The starting design is a 69-residue minibinder modelled against a BclA C-terminal domain-containing protein from Clostridium.

Target sequence: MNSQVYNFYPDPLYVIGTNSNAYQSGNGNFYSITASGLSILGIGTNYLIQLSNPSGTNKTLYLYKFSMSITGTSIGVTMTFIRNGSFTTAGTSVTPVNTNFALTAPSSIAIVKHGSSTPIGSTIVLTTVQTTQIYTENIDSIIAMPPNTTLLIQITSSVALLQTIAINLFSYEF

Starting binder: SNPRERYLRRLARVLLRLSPEIGDRVRRFYDFFRENGHLDDALIAELLAIQERYGRRIEAELRREEAAQ

Predicted structure:
């Protein structure tokens, strides 16, 4: 048996591509989440970013890309993605920005906050050690967050001195 | 128990050895954190400024402290 996409009419085949960046951006489903000036204290301390898809939404969040830049006398962090991880303090909220410039500001379903707190959760999806100034993780939609799920990005210092972090997270939702 | 509290206490100890004036200031940051449960942006900025001026000496003292354990 071969697997094919069939069109029952002689006109052009309608192929529904999934996870195309241009398709998602053109439909107004693509968002950028940015934060800068995030200070992480020295060794053993953390900084947390929590992305939430609240209950009652009718969309799934897909993570496309995460990038992080670090400034410091010495650079060293461990970054961990924790499935359904969270923290309870209010932190600082970030409003996702739609990346389609033609649209009048549709709101993302995503709720984003960051801060230094005690992480909750232990199911690790991704871990990396970063000792250079720029890190990029191409998640490429392999992380899907349906309603009533969270992702916690935990950044833990491995160096003696404070580091300043800027992050960019790209997501789309449908 | 709080990792930020532990870090600030260690940092204050190290800085008191390097400069009593700077160590005293960091001790006040530690006391503020213990009383209030957070550091405000002004205290973070001051810690970054201290680090910019004395970071290499702080790192050397922290390594010396670790080796002495």
């Amino acid at each position: 048996m071969n697997s094919q996409v069939y069109n029952f009419y002689p006109d052009p085949l309608y192929v529904i591509g999934t996870n195309s960046n241009a398709y998602q951006s053109g439909n107004g489903n693509f968002y950028s989440i940015t934060a800068s000036g995030l200070s992480i204290l020295g060794i053993g301390t953390n900084y947390l970013i929590q992305l939430s898809n609240p209950s009652g939404t009718n969309k799934t969040l897909y993570l496309y890309k995460f990038s992080m830049s670090i400034t410091g006398t010495s650079i060293g962090v461990t970054m961990t993605f924790i499935r359904n991880g969270s923290f309870t303090t209010a932190g600082t909220s970030v409003t996702p920005v739609n990346t389609n410039f033609a649209l009048t500001a549709p709101s993302s379903i995503a709720i984003v906050k960051h801060g230094s707190s005690t992480p909750i959760g232990s199911t690790i999806v991704l871990t990396t050690v970063q000792t250079t100034q720029i890190y990029t993780e191409n998640i490429d939609s392999i992380i899907a967050m349906p309603p009533n799920t969270t992702l916690l990005i935990q950044i833990t210092s491995s160096v003696a001195l404070l580091q300043t972090i800027a992050i960019n997270l790209f997501s789309y939702e449908f | 128990s709080n990792p930020r509290e532990r870090y600030l206490r260690r940092l204050a100890r190290v800085l008191l050895r390097l400069s009593p004036e700077i160590g005293d200031r960091v001790r006040r940051f530690y006391d503020f954190f213990r009383e209030n449960g957070h550091l405000d942006d002004a205290l973070i900025a001051e810690l970054l400024a201290i680090q910019e001026r004395y970071g290499r000496r702080i790192e050397a003292e922290l390594r010396r402290e670790e080796a002495a354990q």

The binder sits mainly on target loops, using helices 1 and 3. From helix 1, P3, R4, Y7 and L8 cover the area around the target's L41 and T45, with R4 hydrogen-bonding to S116 and Y7 to the backbone of A160. The binder's loop residue L39 also meets L41. From helix 3, L48, Q51, I58, E59 and L62 line the target's nonpolar A160, L161 and L162, while Q51 hydrogen-bonds to the L162 backbone and E59 to S74.

All structures and outcomes here are computed, and none has been measured experimentally. Each variant is compared with the template, the best design so far.

## Variant 1: L62->E

Predicted binding deteriorates sharply after L62->E. The leucine on helix 3 rests against the target's A160, and with glutamate there the model finds no reliable pose. A likely reason is that alanine's methyl group offers a charged side chain nothing in return for the water it must shed.

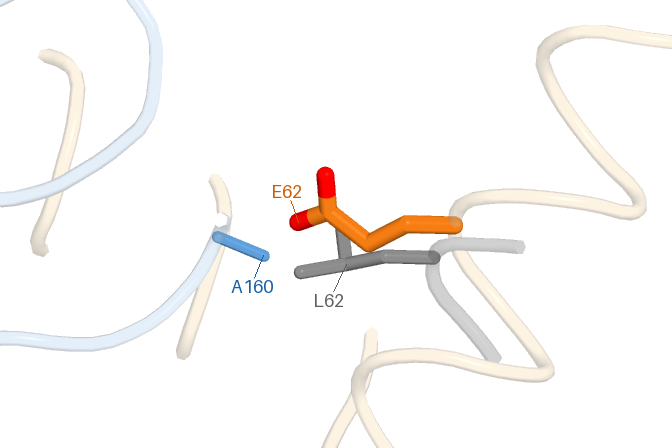
L62->E beside the target's A160, with the old side chain gray, the new one orange and target residues blue. Dashes in these pictures mark polar contacts in a single prediction; the description keeps to bonds found in a majority of the models.

## Variant 2: L39->K

L39->K probably makes little difference to binding. The leucine touches the target's L41, whereas lysine finds no lasting partner, and the binder's R4 also loses touch with T45. These contacts seem dispensable, but with no gain the template stays.

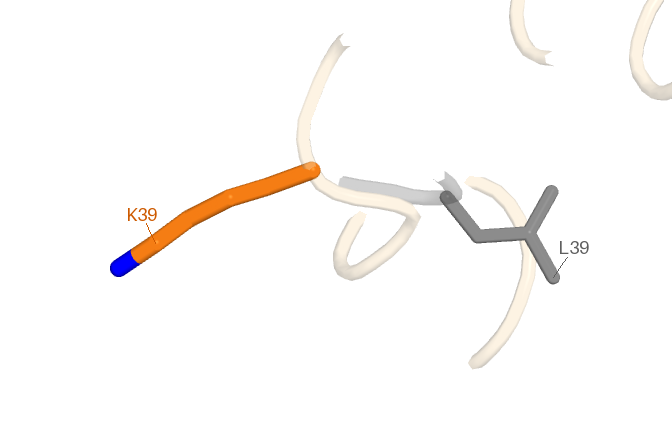
L39->K, with the old binder laid onto the new pose and no target residue close enough to draw.

## Variant 3: R4->L/I44->L

The predicted effect of R4->L/I44->L is unfavorable, and the variant has no dependable pose. Leucine cannot replace R4's hydrogen bond to the target's S116, which may matter. But the binder's I44, which brushes the target's S39, L41 and L162, changes shape too, so either swap could be responsible.

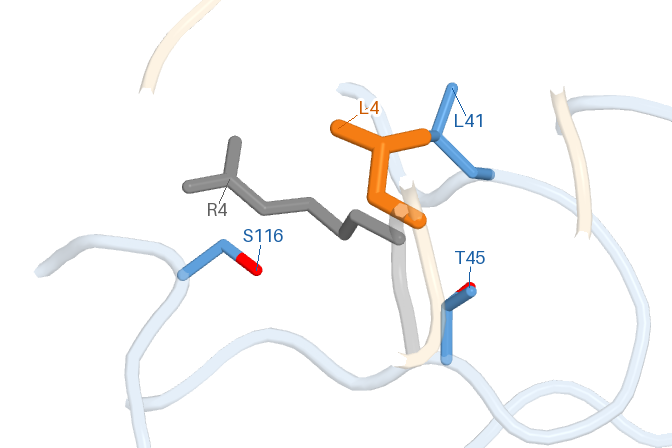
R4->L near the target's L41, T45 and S116, with the variant laid onto the earlier pose.

## Variant 4: P3->Q/G55->F

In the model, P3->Q/G55->F falls far short of the template. P3 lies against the target's T45 and G55 only grazes L161, and the variant fails to settle convincingly. A phenyl ring may not fit where glycine was, though losing the compact proline could also hurt.

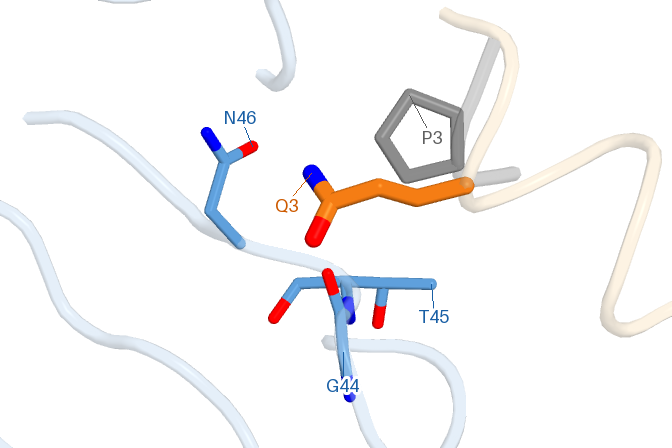
P3->Q near the target's G44, T45 and N46, with the variant laid onto the earlier pose.

## Variant 5: Y7->E/L62->F

For Y7->E/L62->F, the bottom line is much poorer predicted binding, with no trustworthy pose. Y7 spreads over the target's L41, G42, T45 and L162 while hydrogen-bonding to the A160 backbone. Replacing that ring with a charge looks costly, although the phenylalanine's share cannot be separated out.

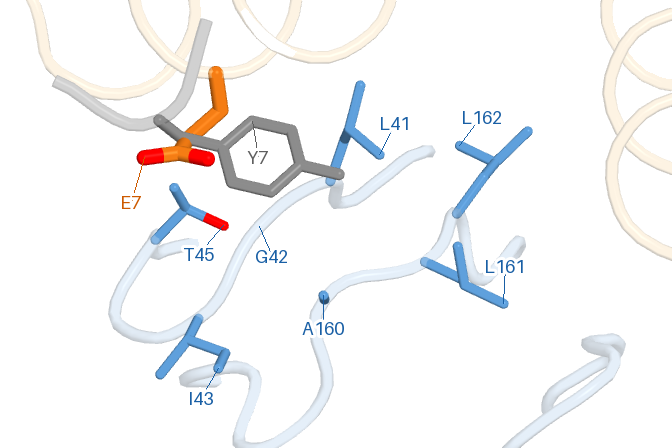
Y7->E among the target's L41, G42, I43, T45 and A160 to L162.

## Variant 6: R4->D/L48->M

With R4->D/L48->M applied, binding is expected to be enhanced. Aspartate keeps arginine's contacts with the target's L41 and T45 and still hydrogen-bonds to S116, so a positive charge appears unnecessary there. Methionine, nonpolar like leucine but more flexible, stays against the target's L162. Such similar contacts do not reveal which swap helps, and both enter the template.

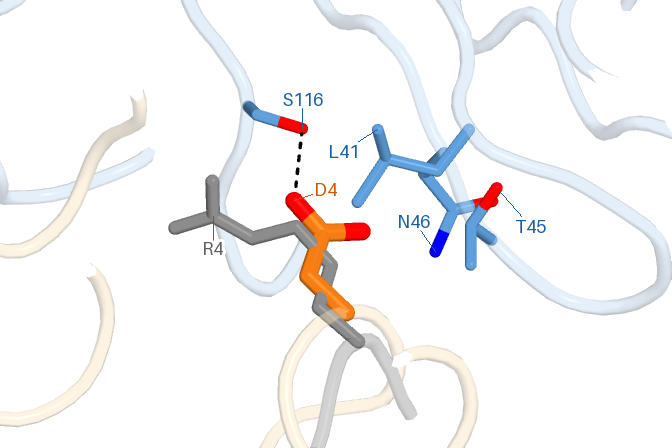
R4->D beside the target's L41, T45, N46 and S116.

## Variant 7: D4->E/Q51->R

Modelled binding weakens after D4->E/Q51->R. Glutamate keeps the S116 hydrogen bond and adds one to the backbone of the target's N46. Arginine still bonds to the L162 backbone but no longer nestles against that leucine, and the binder's P3 slips off T45. The lost packing may outweigh the added bond, and the template is unchanged.

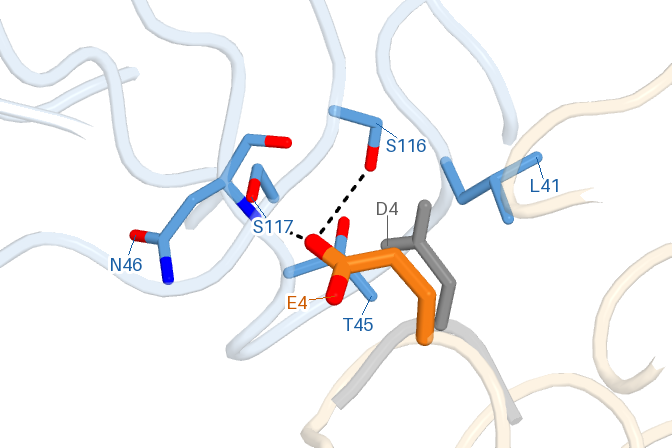
D4->E beside the target's L41, T45, N46, S116 and S117.

## Variant 8: Y7->M

Y7->M probably impairs binding severely, leaving no credible pose. This swap comes alone, so the loss traces to position 7. Methionine is hydrophobic, but it has neither a flat ring to cover the target's L41, G42 and T45 nor a hydroxyl for the A160 backbone. Hydrophobicity by itself appears insufficient.

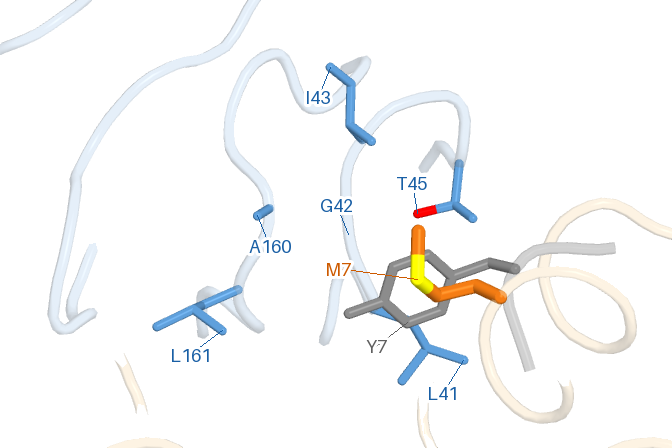
Y7->M among the target's L41, G42, I43, T45, A160 and L161.

## Variant 9: L11->M

The computed effect of L11->M is favorable. Leucine at this helix 1 position makes no consistent target contact, while the longer methionine just reaches A160. Meanwhile, the binder's E59 loses its contact with A160. These small shifts do not clearly explain the gain, but M11 joins the template.

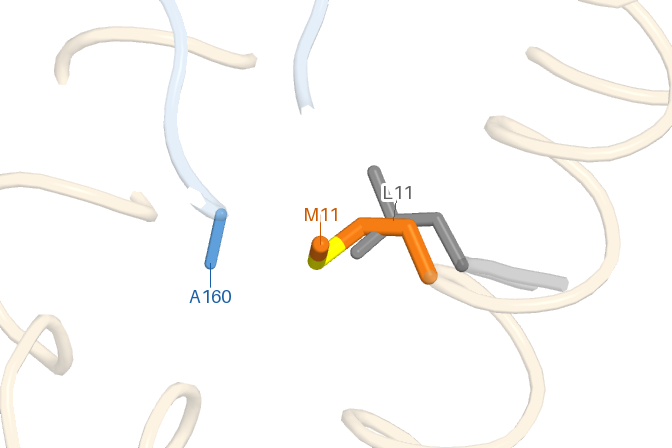
L11->M near the target's A160.

## Variant 10: L47->V/L62->S

The L47->V/L62->S variant is predicted to underperform the template. Valine still meets the target's L162, but serine only skims A160, where leucine sat snugly. Both swaps shrink a side chain facing the nonpolar loop, and reduced coverage is a plausible cause, despite the binder's E59 gaining contact with L161.

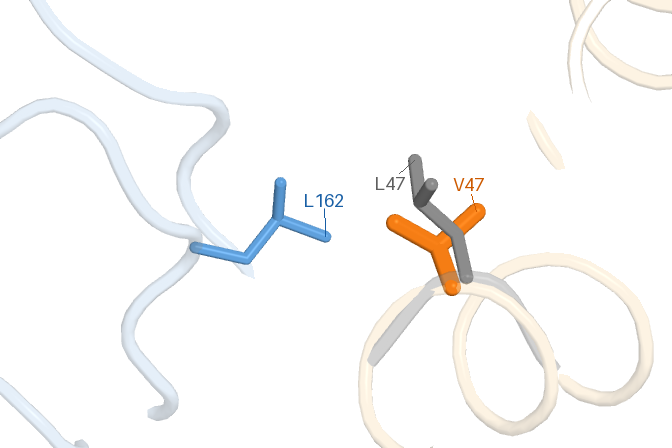
L47->V beside the target's L162.

## Variant 11: E5->A/Y7->M

E5->A/Y7->M comes out with far poorer predicted binding and no reliable pose. E5 has no regular partner on the target, while Y7 bridges the L41 and A160 loops. Y7->M already did comparable damage alone, and alanine at position 5 does not rescue it.

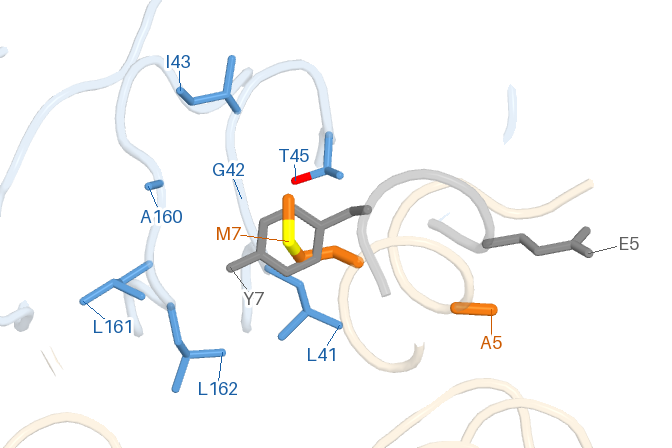
Y7->M and E5->A, shown with the target's L41, G42, I43, T45 and A160 to L162.

## Variant 12: D4->E/L62->Y

With D4->E/L62->Y in place, predicted binding is stronger. Glutamate, one carbon longer, keeps L41 and the S116 hydrogen bond and reaches the target's T45, which aspartate no longer contacts in this template. Tyrosine offers A160 a broad ring, and the binder's E59 gains contact with L161.

Neither swap can be credited alone, and both are carried forward. The result does hint that Q51->R was the liability in variant 7, although the templates differ.

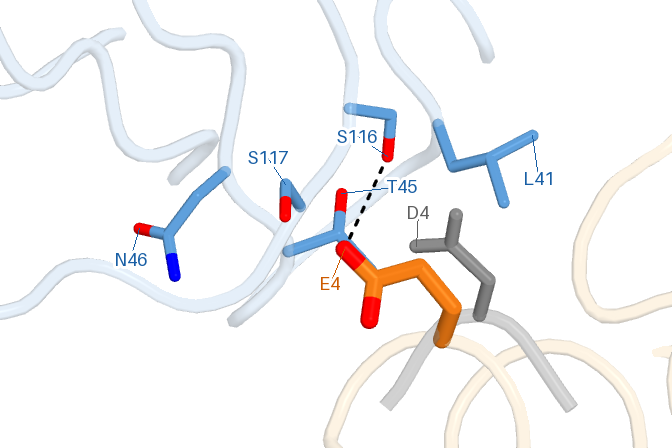
D4->E alongside the target's L41, T45, N46, S116 and S117.

## Variant 13: E4->T/Y62->M

Computed binding declines after E4->T/Y62->M. Threonine loses the hydrogen bond to the target's S116 and only brushes L41 and T45, probably because it is short and branched. Methionine maintains contact with A160, but the binder's Y7 loses L162. The contacts point toward position 4 without clearing position 62.

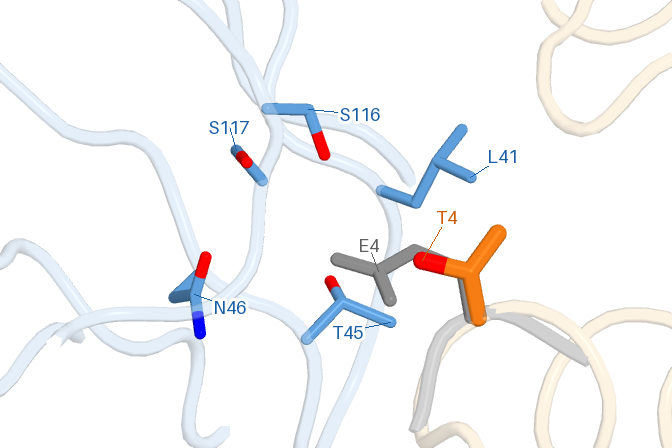
E4->T near the target's L41, T45, N46, S116 and S117.

## Variant 14: E4->A/Y7->F

E4->A/Y7->F is expected to impair binding greatly. Alanine cannot bond to the target's S116 and hardly reaches L41 or T45. Phenylalanine keeps L41 and G42 and picks up L161, but loses T45, A160 and L162, along with tyrosine's backbone hydrogen bond.

New contacts from the binder's I44 to S39 and from Q51 to L162 do not compensate. Helix 1 seems to need its polar anchors, though their separate contributions are unresolved.

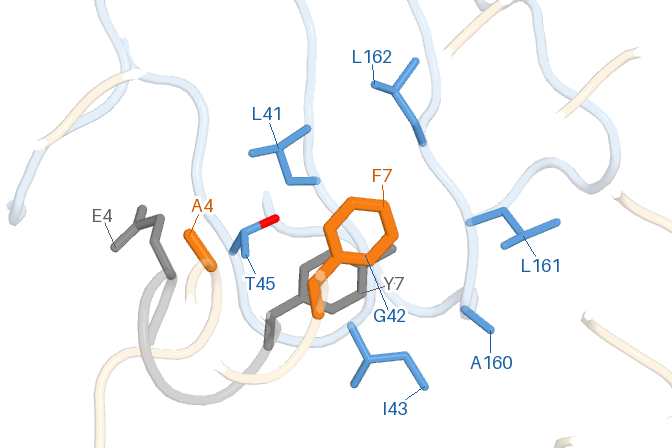
Y7->F and E4->A, shown with the target's L41, G42, I43, T45 and A160 to L162.

## Variant 15: E4->Q/I44->Y

The predicted effect of E4->Q/I44->Y is strongly unfavorable, and no convincing pose remains. Glutamine could in principle still hydrogen-bond to the target's S116, while tyrosine adds considerable bulk where I44 meets L162. Crowding is plausible, but so is an effect of neutralizing position 4.

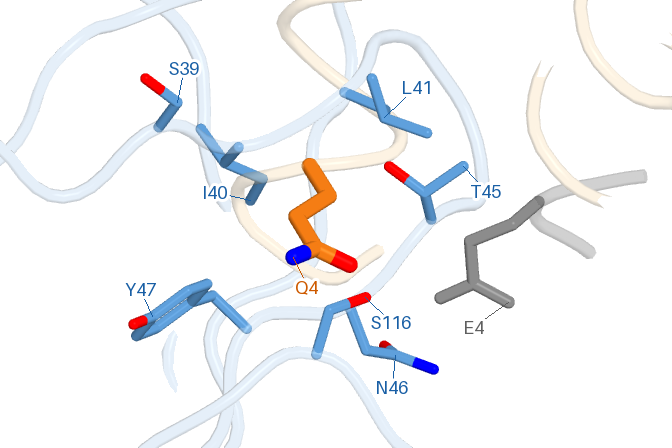
E4->Q near the target's S39, I40, L41, T45, N46, Y47 and S116, with the variant laid onto the earlier pose.

## What the target wants

The best design is variant 12, carrying R4->E/L11->M/L48->M/L62->Y relative to the start. Its predicted binding is far better than the starting design's, and its interface is modelled with confidence.

Final binder: SNPEERYLRRMARVLLRLSPEIGDRVRRFYDFFRENGHLDDALIAELMAIQERYGRRIEAEYRREEAAQ

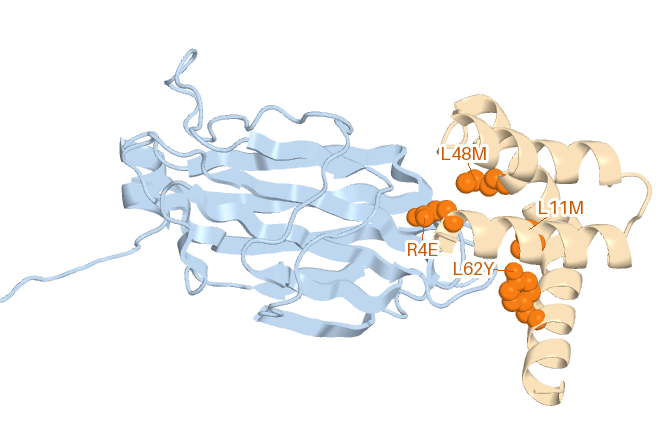
The final complex, with the target pale blue, the binder pale orange and side chains that differ from the start as orange spheres.

On helix 1, the predictions favor tyrosine at position 7, whose ring spans the target's L41 and A160 loops while its hydroxyl can bond to the A160 backbone. Every variant replacing it fares much worse. At position 4 they favor a side chain that lies across L41 and T45 and hydrogen-bonds to S116, as glutamate does. Methionine is preferred to leucine at position 11, for unclear reasons.

On helix 3, they favor nonpolar cover for the target's A160 to L162: I44, L47 and M48 against L162, I58 against L161, and Y62 against A160. The binder's Q51 and E59 add hydrogen bonds to the L162 backbone and S74.

The clearest things to avoid are losing Y7 and putting glutamate at position 62. Paired swaps also suggest caution with arginine at 51, large rings at 44 or 55, smaller side chains at 47 or 62, and anything at position 4 that gives up the bond to S116.